# Nanobody mutants at a helical surface of PBS lyase

The binder covers a largely helical patch of PBS lyase and an adjoining loop, where acidic and basic side chains surround a few hydrophobic ones. The binder is a 114-residue nanobody, numbered sequentially along its chain rather than by an antibody convention.

Target sequence: MTTTHPYSAPPVPDVLPAPEAVLRRSHWPSLQTACGTGRTLPEALARLLDPDLNASDTRDALGDLEPVRHQNSLYEATAPVALFVAALLSRRTAQHGGATADEVSVLLLEWLADLAHDCDDARKTDGDRARGKASLAGYPAMDNVRALRPLLHLAVAPFLDDHDTAVRDCALSAALALAEHPALAPHRDDLTARARTRLITADGRWRRRQALDALLAWGHDITDLTRPGDDRSPYITDPEPDGPWADPLDLHRAVQPPARPRGAYDALS

Starting nanobody: QVQLVESGGGLVQAEGSLRLSCLVSGDDSDFIIMGWYRQAPGKQREFVARIYLEDSTKYADSVRGRFTISKDNSKKTLYLQMGSLQPEDTAVYYCRLTDEPDYWGQGTQVTVSS

Modelled complex:
Amino acid sequence: MTTTHPYSAPPVPDVLPAPEAVLRRSHWPSLQTACGTGRTLPEALARLLDPDLNASDTRDALGDLEPVRHQNSLYEATAPVALFVAALLSRRTAQHGGATADEVSVLLLEWLADLAHDCDDARKTDGDRARGKASLAGYPAMDNVRALRPLLHLAVAPFLDDHDTAVRDCALSAALALAEHPALAPHRDDLTARARTRLITADGRWRRRQALDALLAWGHDITDLTRPGDDRSPYITDPEPDGPWADPLDLHRAVQPPARPRGAYDALS
Amino acid sequence: QVQLVESGGGLVQAEGSLRLSCLVSGDDSDFIIMGWYRQAPGKQREFVARIYLEDSTKYADSVRGRFTISKDNSKKTLYLQMGSLQPEDTAVYYCRLTDEPDYWGQGTQVTVSS
Repeated sequence: MTTTHPYSAPPVPDVLPAPEAVLRRSHWPSLQTACGTGRTLPEALARLLDPDLNASDTRDALGDLEPVRHQNSLYEATAPVALFVAALLSRRTAQHGGATADEVSVLLLEWLADLAHDCDDARKTDGDRARGKASLAGYPAMDNVRALRPLLHLAVAPFLDDHDTAVRDCALSAALALAEHPALAPHRDDLTARARTRLITADGRWRRRQALDALLAWGHDITDLTRPGDDRSPYITDPEPDGPWADPLDLHRAVQPPARPRGAYDALS
Repeated sequence: QVQLVESGGGLVQAEGSLRLSCLVSGDDSDFIIMGWYRQAPGKQREFVARIYLEDSTKYADSVRGRFTISKDNSKKTLYLQMGSLQPEDTAVYYCRLTDEPDYWGQGTQVTVSS
């Protein structure tokens, strides 16, 4: 039995709350989004609890959450929304015995994978640099989401062994970003093995870049794992048009932080 | 010990109206999702109407425009205003509080005569 002590940082929780509890305890009108306050979020989240939830309704509700991730930026409301989505996915996994992802679960997983990317160490570093002095501007929304990474991992980890290759790859992308959190260091050996397997079969520059970056960050020599072209930034075709293949639309997007390639949900940014 | 008790059912002529009520006891929380379902003899229970936390609504196509779902959080009561009733609306009507766990009422009979 533990007596009360002067406050210290609480340990990272090892169980996700009920999604209803997250919805009820957050003061949504006081939380900022890209479009003002979070006052519209509770209704979108309630629709995700619909007992007859299907993929179309899930896409619509997740689309209404766009203000918490507008153009890959994070806001005060992002952390409690992320916790809600993770809690819902975990409950659906438990209800299905963890054997097979259904279409709703895949959409929730994709949303979490996109968020995991938006809050990874590289995004944190870029965000701090863009804001100048960290103490003056700060990025508390980013820090709050990053603190959730162990809980988000609980929700995504079961999909690392899904039957569907695309689902496994989505889960791996999420897990590589989440495992940058020190509490998830015990998972890095397994994730390293999965990242090496990805590098055998993956052709996309973004997928390869993510795997190589994770291996390098965790102390592995990647010299023999690279291919010609791997040293190109995934942003090279975006920032500077100087050849006949330059796309004027890409010029407009070159001044924005690029997002990783995504499924249908990515269109909501 | 959450309990849901429906009332307001009965016999009504075609084209008539009824208002069903569902009182929720044993729960002080605002309702996230409540709904009405119905079951006609020999048929499976079917969705009728649903209301969410901030009063957005969803209706089955067969009742859209004729039925209105609403709630009063202070009275802990769910309502279904049924208008332009037809014999096909004859069923036992159930309220549902969708939460963790789910709760169902015992049902109230609605009979619409020609």

All structures and changes in binding are computed, with each modelled interface scored rather than tested in the lab. Each mutant is made from and compared with the reference, the best design up to that point, which is initially the starting nanobody.

## Contacts across the three binding loops

The first change is S56E, in CDR2. Binder Ser56 packs against target Glu43 and hydrogen-bonds to it through both backbone and side chain. The mutant ranks far lower and has no reliable pose, probably because a carboxylate replaces a hydrogen-bond donor beside an acidic partner.

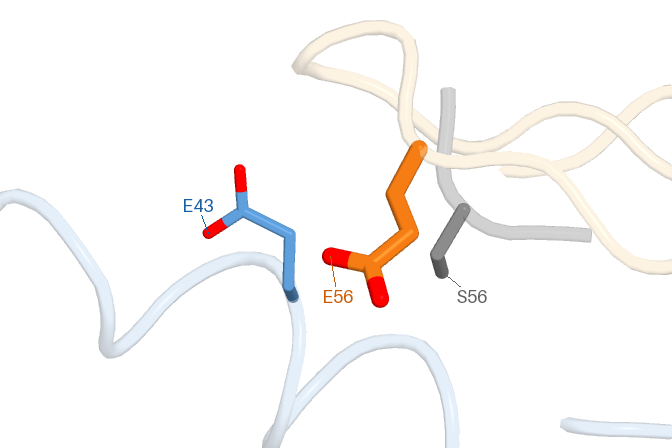
S56E beside target Glu43, with the old side chain in gray, the new one in orange and the target in blue. Throughout, dashed lines are the polar contacts of just the one model drawn; the text follows the consensus of the predictions, so the two can differ.

T98L alters a CDR3 threonine that rests on target Pro51. It is a much poorer predicted binder, with no dependable placement on the target. Leucine may be too bulky for this contact.

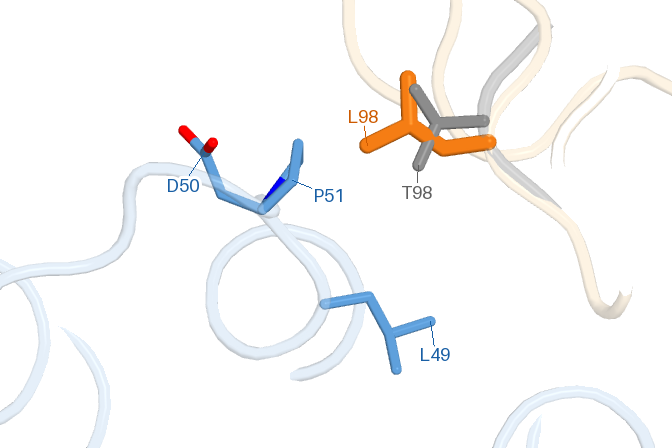
T98L with target Leu49, Asp50 and Pro51.

L53A and E54I come together in CDR2. Both original residues make backbone hydrogen bonds to target Glu43, and binder Glu54 also packs against it. The pair is far inferior by the score. The binding mode becomes uncertain, and neither change can be singled out as the cause.

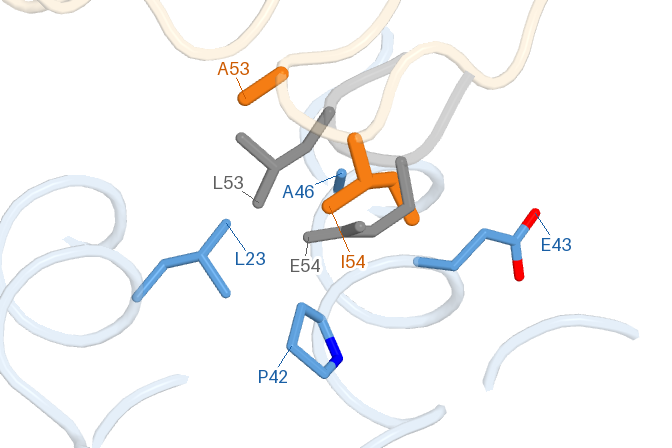
L53A and E54I with target Leu23, Pro42, Glu43 and Ala46.

E54N changes that glutamate alone, putting a neutral amide next to target Glu43. It is predicted to weaken binding sharply, and no convincing pose emerges. Removing the like charge is evidently not enough, perhaps because short, polar asparagine offers little packing surface.

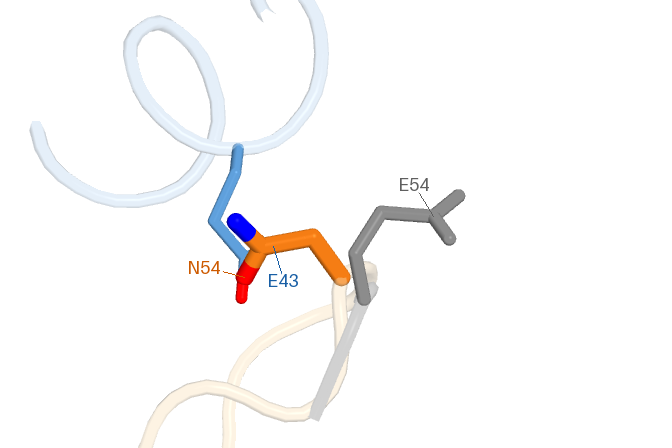
E54N, laid onto the earlier design's pose, with target Glu43.

In CDR1, I32T replaces an isoleucine that packs against target Glu20, Leu23, Arg24 and Ala46. This mutant ranks much lower and cannot be placed with confidence. Threonine keeps the branched shape but is smaller and more polar, so it probably fills this partly hydrophobic site poorly.

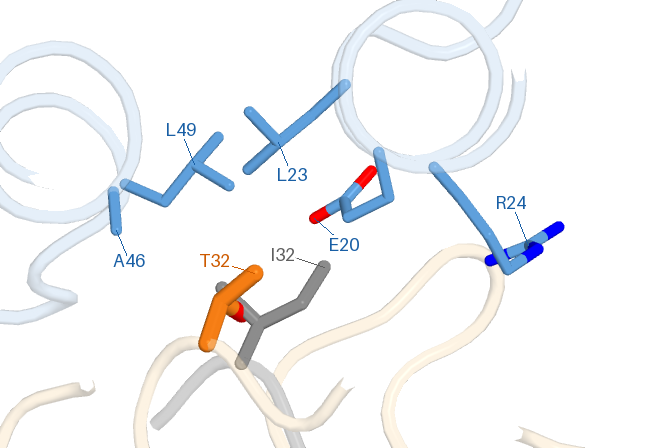
I32T with target Glu20, Leu23, Arg24, Ala46 and Leu49.

D99E lengthens a CDR3 aspartate that forms a salt bridge with target Arg24 and lies near target Glu20. The result is a far poorer predicted binder whose pose is unresolved. The extra methylene might misplace the charge between its attractive and repulsive neighbors.

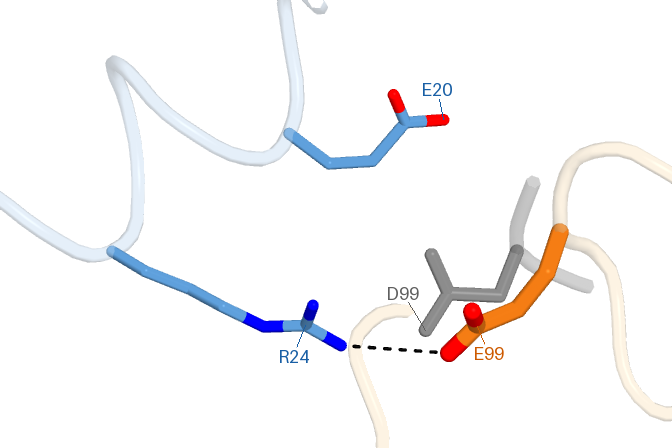
D99E with target Glu20 and Arg24.

## CDR2 and neighboring CDR1 positions

R50K is combined with S56N. Binder Arg50 packs on target Asp50 and Pro51 and forms salt bridges with target Asp50 and Asp52, while binder Ser56 bonds to Glu43. The mutant is inferior by the score. Lysine keeps the salt bridges but loses Pro51. Asparagine still hydrogen-bonds to Glu43, but the backbone bonds from binder positions 53 to 56 disappear. Added packing by binder Ile32, Ile33 and Glu100 apparently does not compensate, and either change could be responsible.

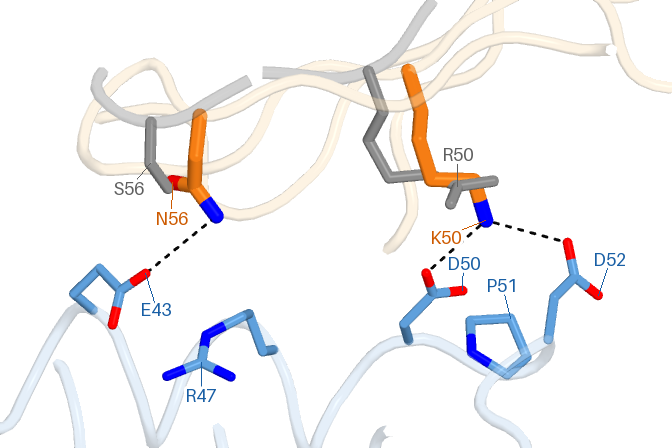
R50K and S56N with target Glu43, Arg47, Asp50, Pro51 and Asp52.

E54L returns to the glutamate that packs on target Glu43 and bonds to it through the backbone. The mutant ranks far higher and becomes the reference. Leucine keeps both interactions, so the contacts alone do not explain the gain. It plausibly removes charge repulsion while supplying a nonpolar packing surface that asparagine lacks.

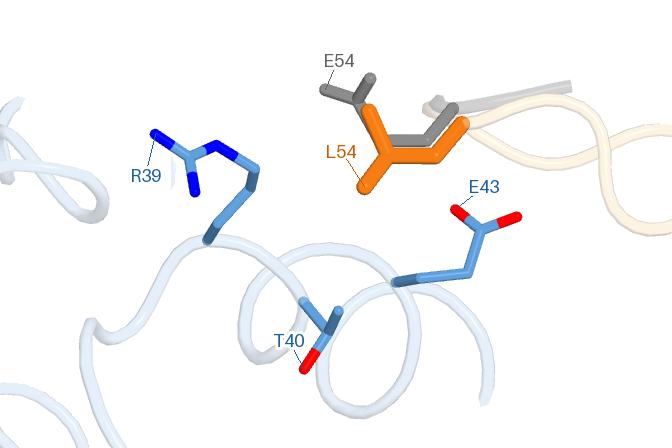
E54L with target Arg39, Thr40 and Glu43.

With Leu54 carried forward, I32R is paired with D55I. Binder Ile32 occupies the site around target Leu23 and Ala46, and binder Asp55 makes a backbone bond to Glu43. Predicted binding weakens greatly, and no trustworthy pose remains. Arginine may fit badly beside target Arg24, or branched isoleucine may strain CDR2, but the two effects cannot be separated.

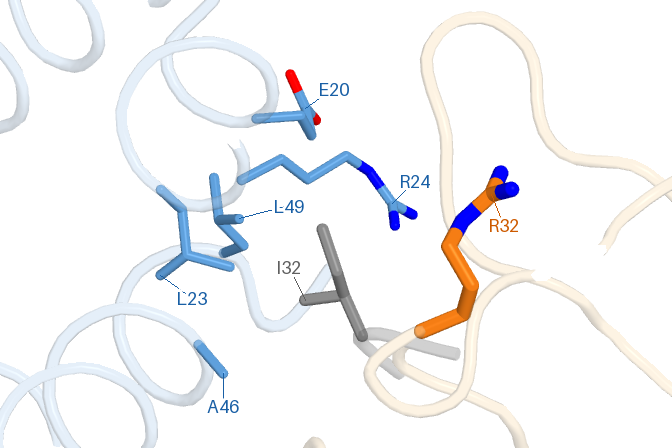
I32R, laid onto the earlier design's pose, with target Glu20, Leu23, Arg24, Ala46 and Leu49.

S56A removes the hydroxyl with which the serine bonds to target Glu43. This mutant is a poorer predicted binder. Alanine retains the backbone bond and the packing, which points to the lost side-chain hydrogen bond as the cost.

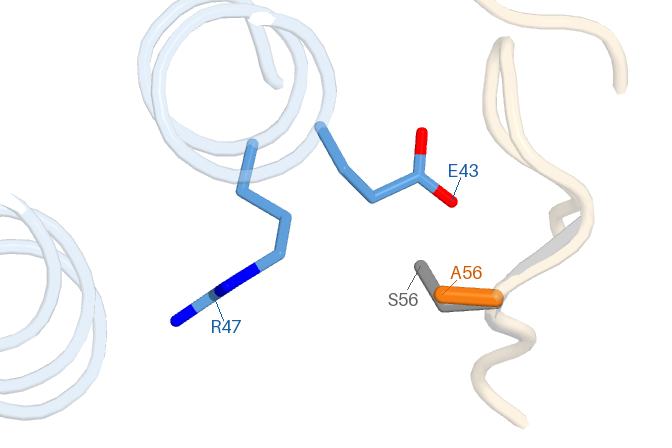
S56A with target Glu43 and Arg47.

D55G removes the side chain of an aspartate that engages target Glu43 through its backbone. The ranking is essentially unchanged, and the reference keeps Asp55. Glycine makes the same backbone bond, suggesting that the aspartate side chain contributes little.

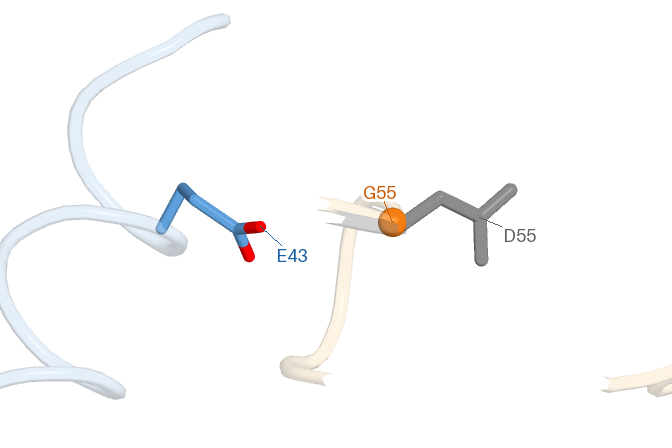
D55G with target Glu43.

S29A and R50Q change a binder serine that only grazes target Arg24 and the arginine that bridges target Asp50 and Asp52. Together they are far inferior by the score. Ala29 has no consistent contact, and Gln50 keeps only a hydrogen bond to Asp50. Binder Lys58 also loses its salt bridge to target Asp57, while binder Ile32 picks up Leu49. Lost charge pairing is the likeliest cause, although R50Q is not tested alone.

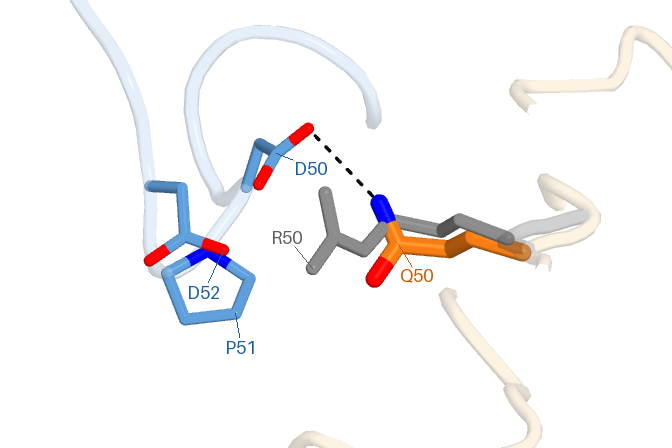
R50Q with target Asp50, Pro51 and Asp52.

## CDR1, CDR3 and the central tyrosine

I32D puts a carboxylate where the isoleucine packs on target Glu20, Leu23, Arg24 and Ala46. The mutant ranks far lower and has no credible pose. As with threonine, lost hydrophobic packing is a likely reason, possibly compounded by repulsion from Glu20.

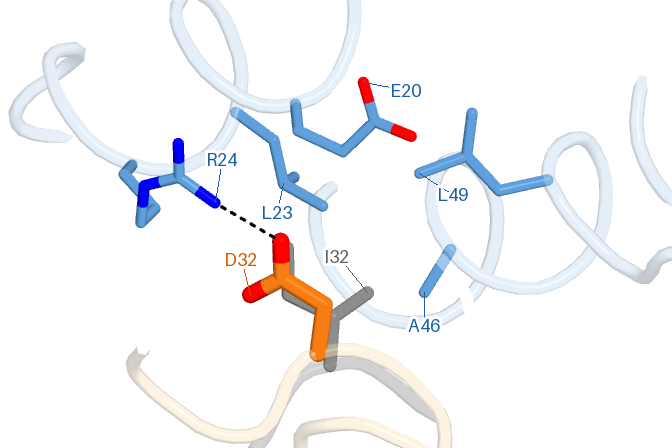
I32D with target Glu20, Leu23, Arg24, Ala46 and Leu49.

T98L is tried again, now with Leu54 present, at the threonine resting on target Pro51. It is predicted to weaken binding, though this time a pose is retained. Leucine still touches Pro51, but binder Arg50 and Arg96 no longer do, and binder Lys58 loses a salt bridge that it makes with target Asp50 in the reference. The larger side chain seems to displace its neighbors.

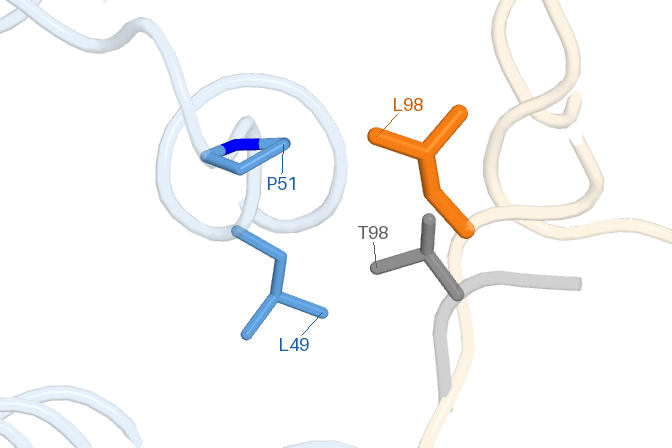
T98L with target Leu49 and Pro51.

S29E and I33V both lie in CDR1, where the serine just brushes target Arg24 and the isoleucine packs on target Leu49. This mutant is superior by the score, and both changes enter the reference. Glu29 packs against Arg24 and forms a salt bridge with it, while Val33 keeps the Leu49 contact. Binder framework residue Tyr37 gains a hydrogen bond to target Asp52, and the bridge from binder Lys58 to Asp50 is lost. The new charge pair is a plausible benefit, but the smaller valine could also help.

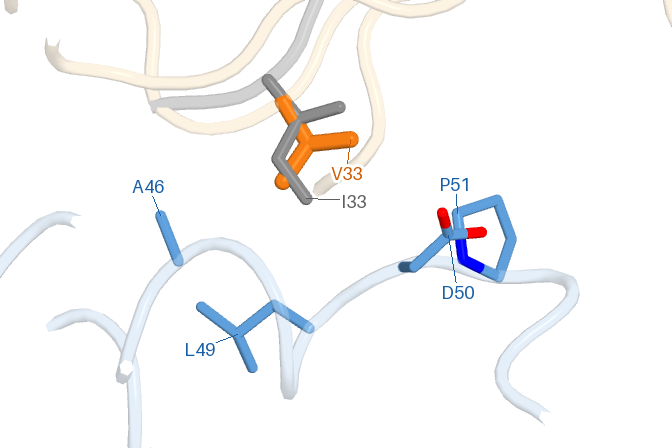
I33V with target Ala46, Leu49, Asp50 and Pro51.

Y52E is combined with D99E. Binder Tyr52 packs on target Ala46, Arg47 and Asp50 and hydrogen-bonds to Asp50, while binder Asp99 now merely lies near Glu20. The mutant is a much poorer predicted binder, with an indeterminate pose. Trading the ring for an acid beside Asp50 looks unfavorable, but D99E alone was already damaging in the starting design.

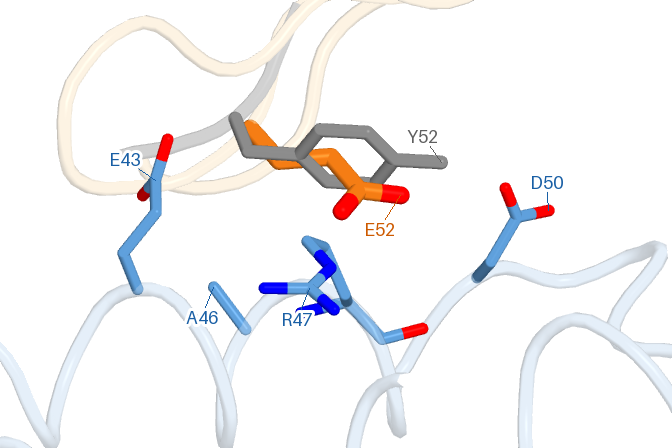
Y52E, laid onto the earlier design's pose, with target Glu43, Ala46, Arg47 and Asp50.

R96W and E100W place tryptophans in CDR3, where the arginine packs on target Pro51 and the glutamate lightly contacts target Arg91 and Gln95. The pair ranks far lower, and the pose shifts. Trp96 finds no stable partner, whereas Trp100 packs on target Glu20, Leu23, Ala46 and Leu49 and makes a backbone bond to Arg24. Binder Ile32, Tyr52 and Leu54 gain contacts with target Pro42, Glu43 and Thr40, respectively, while binder Glu29 and Asp30 lose Arg24. Trp100 may be competing with CDR1 for the same patch, though its effect is not isolated.

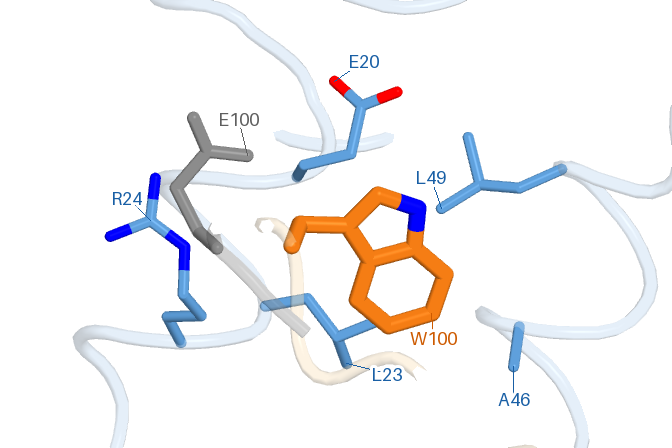
E100W, with the old binder laid onto the new pose, beside target Glu20, Leu23, Arg24, Ala46 and Leu49.

## The interface as a whole

The best design carries S29E, I33V and E54L. It ranks far higher than the starting nanobody and has a confidently predicted interface.

Final nanobody: QVQLVESGGGLVQAEGSLRLSCLVSGDDEDFIVMGWYRQAPGKQREFVARIYLLDSTKYADSVRGRFTISKDNSKKTLYLQMGSLQPEDTAVYYCRLTDEPDYWGQGTQVTVSS

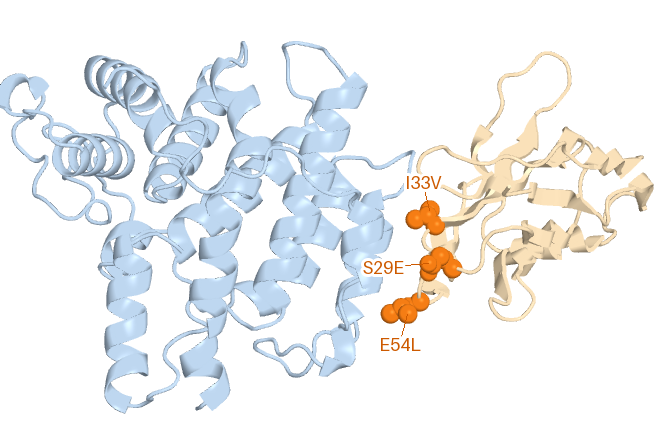
The final complex, with the target in pale blue, the binder in pale orange and the side chains that differ from the start as orange spheres.

The predictions favor a CDR2 whose backbone at positions 53 to 56 bonds to target Glu43, with leucine at 54 and a serine hydroxyl at 56. Position 55 tolerates glycine. They also favor hydrophobic Ile32 by target Ala46, and compact Thr98 beside binder Arg96 on target Pro51. Binder Arg50 paired with target Asp50 and Asp52, and binder Tyr52 on Ala46, Arg47 and Asp50, appear worth keeping, although both are changed only in pairs. Binder Glu29 facing Arg24 and Val33 on Leu49 are favored in combination.

The predictions argue against glutamate or alanine at binder position 56, asparagine at 54, polar or charged residues at 32, longer side chains at 98 and 99, and paired tryptophans at 96 and 100.